Nanobody designs against the Retron Se72 cold shock-like protein

Target, the Retron Se72 cold shock-like protein of Salmonella heidelberg: MENGFVNFYDHVKGYGFIRRERGRDVFFRYDDFLFLGHDVDICKGILVRFKLEKTDKGFKAVAIQKV

Starting nanobody, numbered sequentially along the chain: QVQLVESGGALVQPGGSLRLSCAASGFTFKDYRFRWYRQAPGKEREWVAAIYTDGSITTYEDSVKGRFTISRDDARNTVYLQMNSLKPEDTAVYYCAADKPTDSPDAPPSGIKIHWGQGTQVTVSS

Folding the sequences together gives this model.
Amino acid sequence: MENGFVNFYDHVKGYGFIRRERGRDVFFRYDDFLFLGHDVDICKGILVRFKLEKTDKGFKAVAIQKV
Amino acid sequence: QVQLVESGGALVQPGGSLRLSCAASGFTFKDYRFRWYRQAPGKEREWVAAIYTDGSITTYEDSVKGRFTISRDDARNTVYLQMNSLKPEDTAVYYCAADKPTDSPDAPPSGIKIHWGQGTQVTVSS
Repeated sequence: MENGFVNFYDHVKGYGFIRRERGRDVFFRYDDFLFLGHDVDICKGILVRFKLEKTDKGFKAVAIQKV
Repeated sequence: QVQLVESGGALVQPGGSLRLSCAASGFTFKDYRFRWYRQAPGKEREWVAAIYTDGSITTYEDSVKGRFTISRDDARNTVYLQMNSLKPEDTAVYYCAADKPTDSPDAPPSGIKIHWGQGTQVTVSS
């Protein structure tokens, strides 16, 4: 489980990047957030916890929770 | 077409255990990730646990870590939530949810279809 914050989010395409304490920003898609309620607003600056999943191009953030 | 049916909810004493089941049908089970949510009376629905299509990727809400275990049985098309050391604050209706992850950053977010079960009641009381 890692910590970070949303550094960028494209509301039209539904993807973004999480800035970590160490390492490169990590790609995510909105559907990898675990909270699915009407009040979950993905925007720059929200604090998150997440896990990394291996992909062909490195890693993506999955199982994302707003802190 | 798509169905999720939860079962296993019951009345138990504090410190007891329950295993919830979520039987899934109408889709290719192995392609889906699953989550458990719960809703206590008068509260918003909250996330409890998640398991990805790679069953080794699991995560838990802090208050249930070490007590609850999510698992999946792809041969039986069933997701489980093993609940140990139950507390009165675990009292809630528990819901199973499923969706198919997308990997493409170029795919538009055209509304991920999330399938929900009807819920199973868990009551922890002395």

Every structure and binding outcome here comes from computation, not from experiment.

1. Thr53→Arg and Gly55→Pro in CDR2, with Ile112→Leu in CDR3, give a far better predicted binder than the starting nanobody, which has no reliable placement on the target. Arg53 lies against target Glu53, forming a salt bridge and a backbone hydrogen bond, although target Lys60 puts a like charge nearby. Leu112 rests on target Asp31, and Pro55 makes no lasting contact. The charge pair plausibly anchors CDR2, but the three contributions cannot be separated. This design becomes the template for further changes.

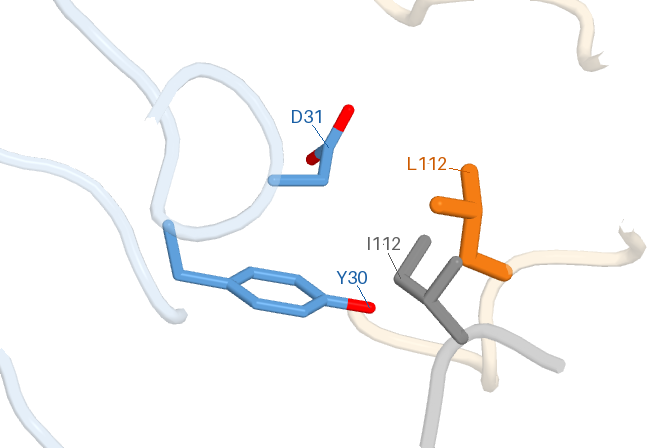
Ile112→Leu beside target Tyr30 and Asp31, with the old side chain gray, the new one orange and target residues blue. The close-ups each come from a single predicted structure, whose polar contacts are dashed; the text goes by what most predictions agree on, which may be fewer bonds.

2. Asp99→His and Ser104→Asp, both in CDR3, are together computed to be favorable. Asp99 sits near the similarly charged target Asp31, whereas His99 touches that residue and hydrogen-bonds to it. Position 104 keeps its backbone hydrogen bond to target Arg29 but leaves target Lys57. Elsewhere, binder Arg35 engages target Leu34 and Leu36, while target Asp31 loses its salt bridge to binder Arg33 and its contact with binder Leu112. Relief of repulsion is a likely explanation, and both changes enter the template.

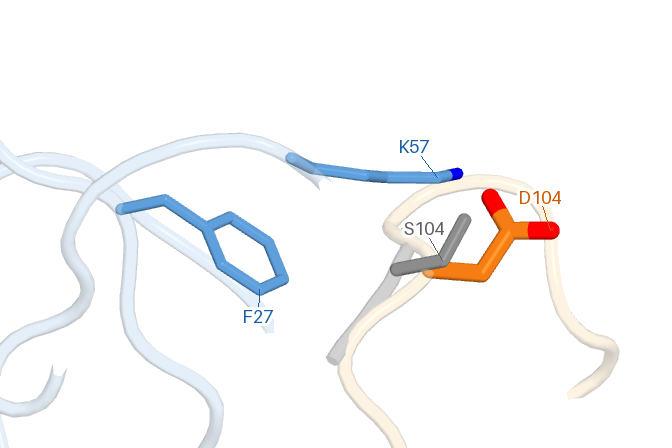
Ser104→Asp with target Phe27 and Lys57.

3. Asp104→Tyr, Pro109→Asp and Leu112→Tyr make a far poorer predicted binder. Tyr104 meets target Lys57 but lacks the backbone bond to target Arg29, Asp109 loses proline's contact with target Lys13, and position 112 moves from target Leu36 to Asp31. Binder Arg35 and Trp47 also let go of target Leu34. New contacts elsewhere apparently cannot replace the hold on these leucines and Arg29, and the template stands.

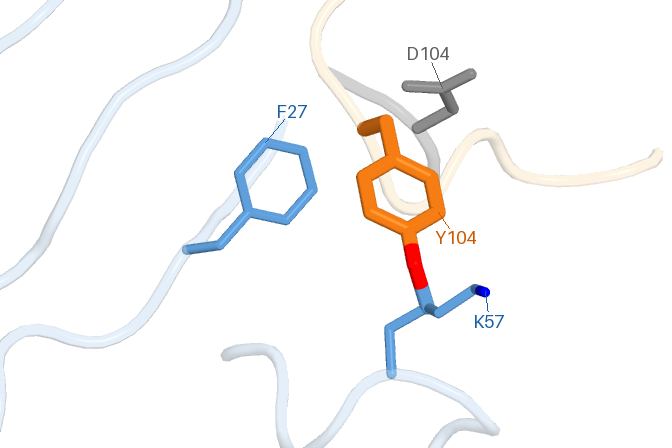
Asp104→Tyr with target Phe27 and Lys57.

4. Asp103→Leu and Asp104→Phe are predicted to be severely damaging and are dropped. In the template, Asp103 leans on target Thr55 and pairs with target Lys60, while Asp104 has the backbone bond to target Arg29. With two hydrophobic residues here, no dependable binding mode emerges, perhaps because this basic part of the target prefers an acidic loop.

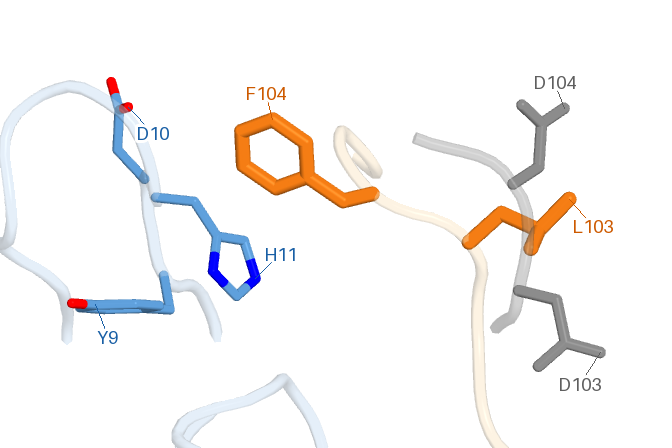
Asp103→Leu and Asp104→Phe near target Tyr9, Asp10 and His11, with the old binder overlaid on the new pose.

5. His99→Lys is computed to be strongly unfavorable, so histidine stays. Its hydrogen bond and packing with target Asp31 give way to an uncertain complex. Lysine might seem a natural partner for aspartate, which suggests that shape or reach matters more here than positive charge.

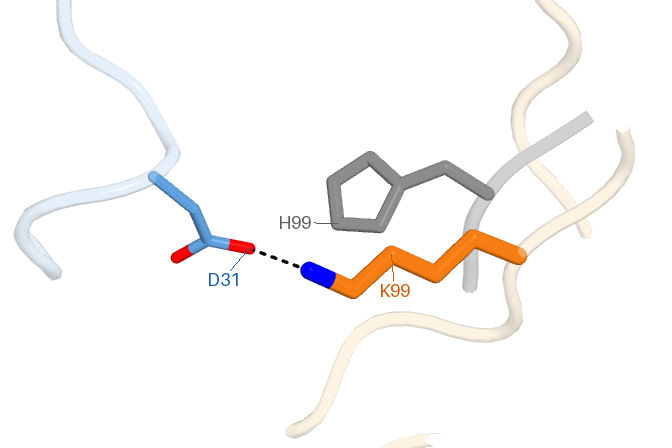
His99→Lys beside target Asp31.

6. Arg33→Leu, Ile57→Ser and Thr102→Glu yield a far poorer predicted binder than the template. Arg33, in CDR1, bonds to the backbone of target Asp31 and pairs with target Asp32. Ile57 covers target Lys51, Glu53 and Val62, and Thr102 contacts target Arg29 and Lys60. The variant has no convincing placement, but with all three loops altered, no single change can be blamed.

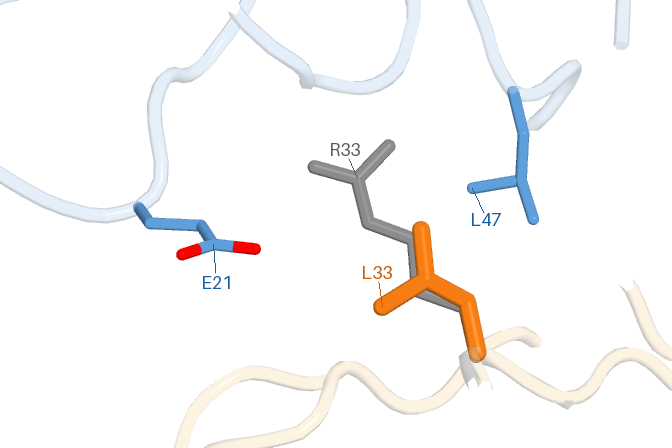
Arg33→Leu near target Glu21 and Leu47, with the old binder overlaid on the new pose.

7. Arg53→Thr, Ala107→Val and Gly111→Ser are predicted to be highly damaging, and the template is retained. Ala107 and Gly111 only graze target Arg29 and Tyr30, respectively, whereas Arg53 makes a salt bridge to target Glu53 that threonine cannot. Its loss could explain why the nanobody no longer docks reliably, though crowding in CDR3 is also possible.

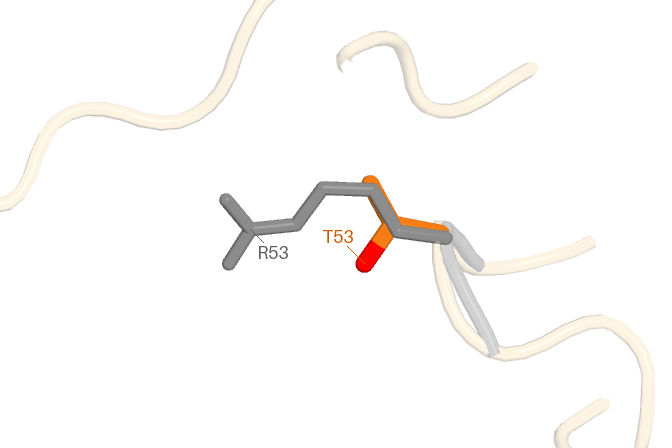
Arg53→Thr, with the old binder overlaid on the new pose.

8. Asp103→Gln alone is computed to be strongly unfavorable and is not kept. Aspartate fits against target Thr55 and pairs with target Lys60, while the longer, neutral glutamine leaves the binding mode unresolved. Polarity alone seems insufficient here.

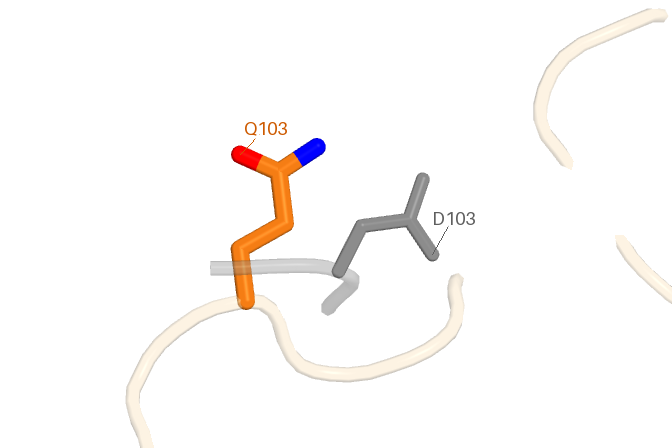
Asp103→Gln, with the old binder overlaid on the new pose.

9. Asp104→Ile gives a far poorer predicted binder, with no settled placement, so aspartate remains. The template's bond to target Arg29 is a backbone one, and the contacts do not readily explain the loss. Serine and aspartate both support that bond, whereas designs with tyrosine, phenylalanine or isoleucine fare badly, hinting that the loop needs a small polar residue.

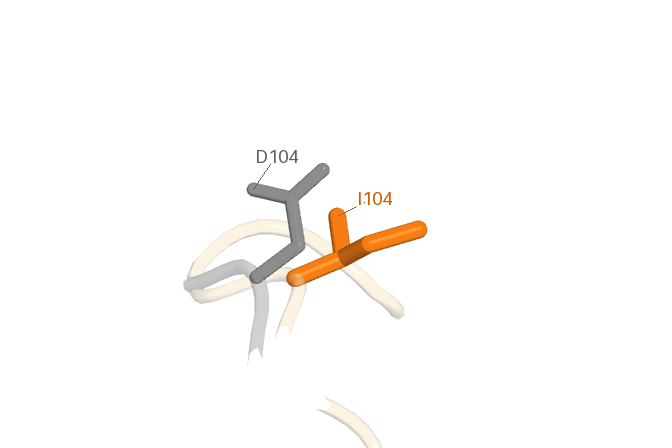
Asp104→Ile, with the old binder overlaid on the new pose.

10. Arg35→Met, Tyr52→Leu and Ala107→Tyr are predicted to be severely damaging and are discarded. In the template, Arg35 bonds to the backbone of target Leu34 and lies along Leu36, while Tyr52 covers target Val62 and Ala63. Methionine cannot donate that bond, leucine lacks the broad ring, and Tyr107 adds bulk near target Arg29. Any of these could account for the poorly defined complex.

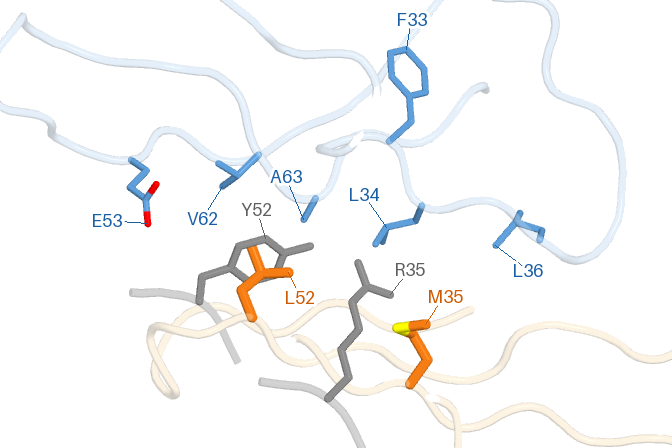
Tyr52→Leu and Arg35→Met with target Phe33, Leu34, Leu36, Glu53, Val62 and Ala63.

11. Pro105→Leu is computed to be highly unfavorable, and proline stays. Its ring sits against the aromatic target residues Tyr15 and Phe27, but with leucine no trustworthy complex forms. Since both are nonpolar, proline's compact shape or its restraint of the backbone probably matters.

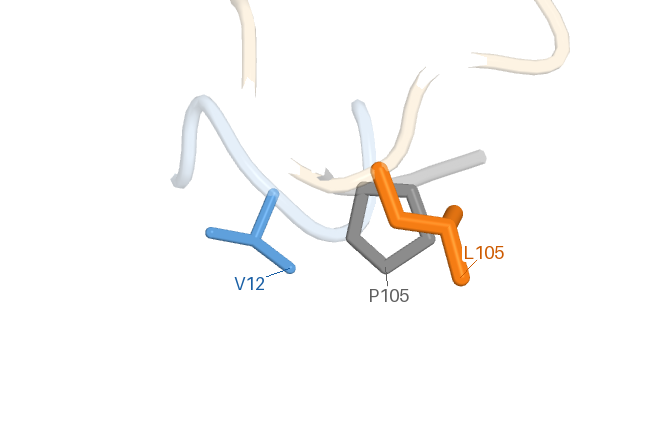
Pro105→Leu near target Val12, with the old binder overlaid on the new pose.

12. Gly111→Ser is predicted to be slightly advantageous and joins the template. Both residues merely brush target Tyr30, so the contacts leave the gain unexplained. The loss in design 7 therefore probably stems from its other changes or from the combination.

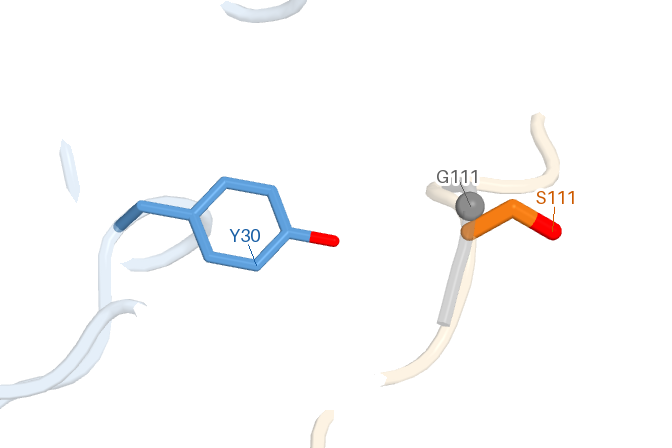
Gly111→Ser beside target Tyr30.

13. Asp103→Trp makes a far poorer predicted binder than the updated template. A large neutral ring replaces the acid that contacts target Thr55 and Lys60, and the docking becomes uncertain. Together with the leucine and glutamine designs, this points to a need for a short, negatively charged side chain.

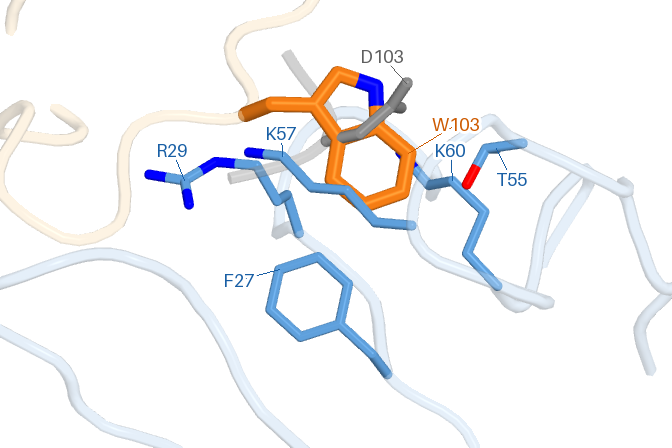
Asp103→Trp with target Phe27, Arg29, Thr55, Lys57 and Lys60.

14. Thr102→Ser is computed to be slightly favorable and is carried forward. Serine keeps the backbone hydrogen bond to target Lys60 but gives up threonine's packing against target Arg29. Binder Asp106 gains a salt bridge to target Lys13, while binder Arg33 loses one to target Glu53 and binder Tyr52 loses a hydrogen bond to the backbone of target Ala63. Removing the methyl group may let CDR3 settle a little differently.

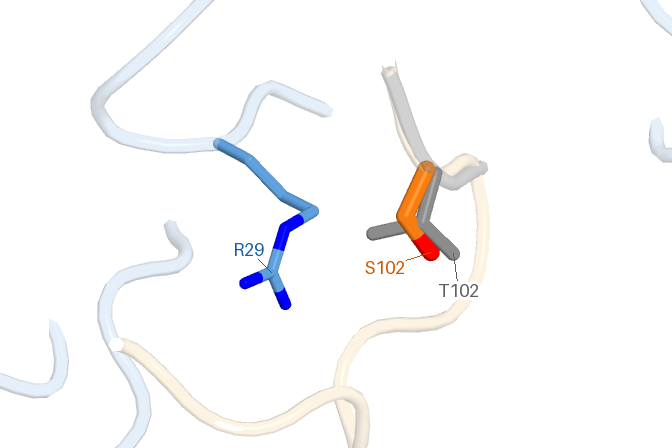
Thr102→Ser beside target Arg29.

15. Ser102→Tyr, Asp106→Tyr and Ala107→Trp are predicted to be highly damaging, leaving the template unchanged. Tyr102 retains the backbone bond to target Lys60, but position 106 loses its salt bridge to target Lys13, and positions 104 and 107 lose their backbone bonds to target Arg29. Despite new bonds from binder Arg33, Arg35 and Tyr37, the three aromatics appear to disrupt the fit of CDR3.

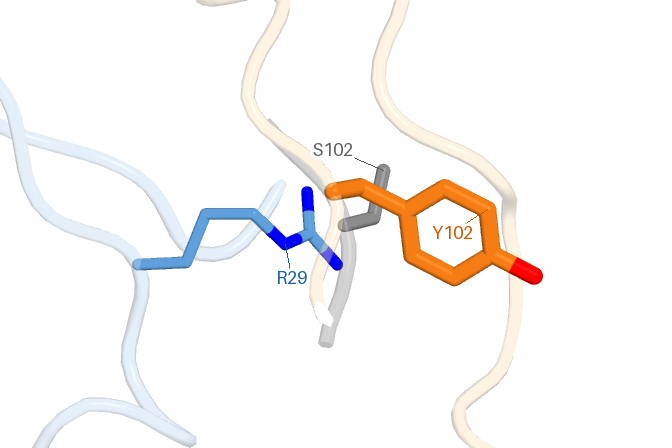
Ser102→Tyr beside target Arg29.

The best design overall is design 14, a far better predicted binder than the start, with a confidently modelled interface. It carries Thr53→Arg, Gly55→Pro, Asp99→His, Thr102→Ser, Ser104→Asp, Gly111→Ser and Ile112→Leu.

Final sequence: QVQLVESGGALVQPGGSLRLSCAASGFTFKDYRFRWYRQAPGKEREWVAAIYRDPSITTYEDSVKGRFTISRDDARNTVYLQMNSLKPEDTAVYYCAAHKPSDDPDAPPSSLKIHWGQGTQVTVSS

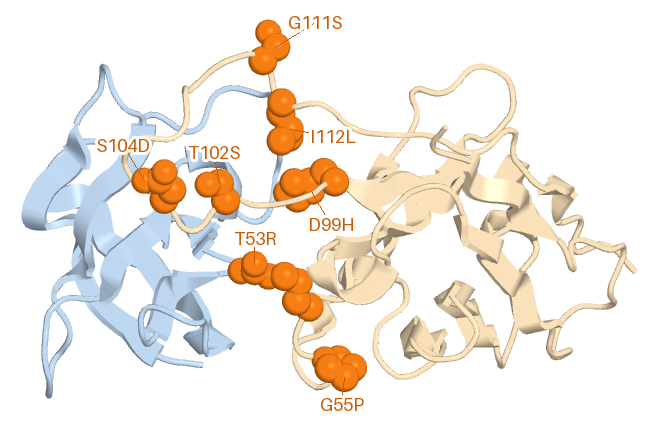
The whole final complex, with the target pale blue, the binder pale orange and side chains that differ from the start as orange spheres.

The predictions favor a CDR3 of compact, often acidic residues that makes backbone hydrogen bonds to target Arg29, Tyr30 and Lys60. Single changes give the clearest support to Asp103 opposite target Lys60, a small polar residue at 104, and Pro105 against target Tyr15 and Phe27. They also favor histidine over lysine at 99, although His99 is not among the final design's steady contacts. Serine is mildly preferred at 102 and 111, and Asp106 pairs with target Lys13.

The rest of the interface is supported by modelled contacts and, at most, combined changes. Binder Arg33 and Arg53 meet the target acids Asp32 and Glu53, and binder Tyr52 and Ile57 supply nonpolar surface around target Val62. Binder Trp47, Leu112 and Ile114 cover the target's hydrophobic Leu34–Leu36 stretch, where binder Arg35 bonds to the backbone. The predictions disfavor removing the charge at 103, replacing Pro105 with leucine, loading positions 102–107 with bulky hydrophobic side chains and, more tentatively, placing an acid beside target Asp31.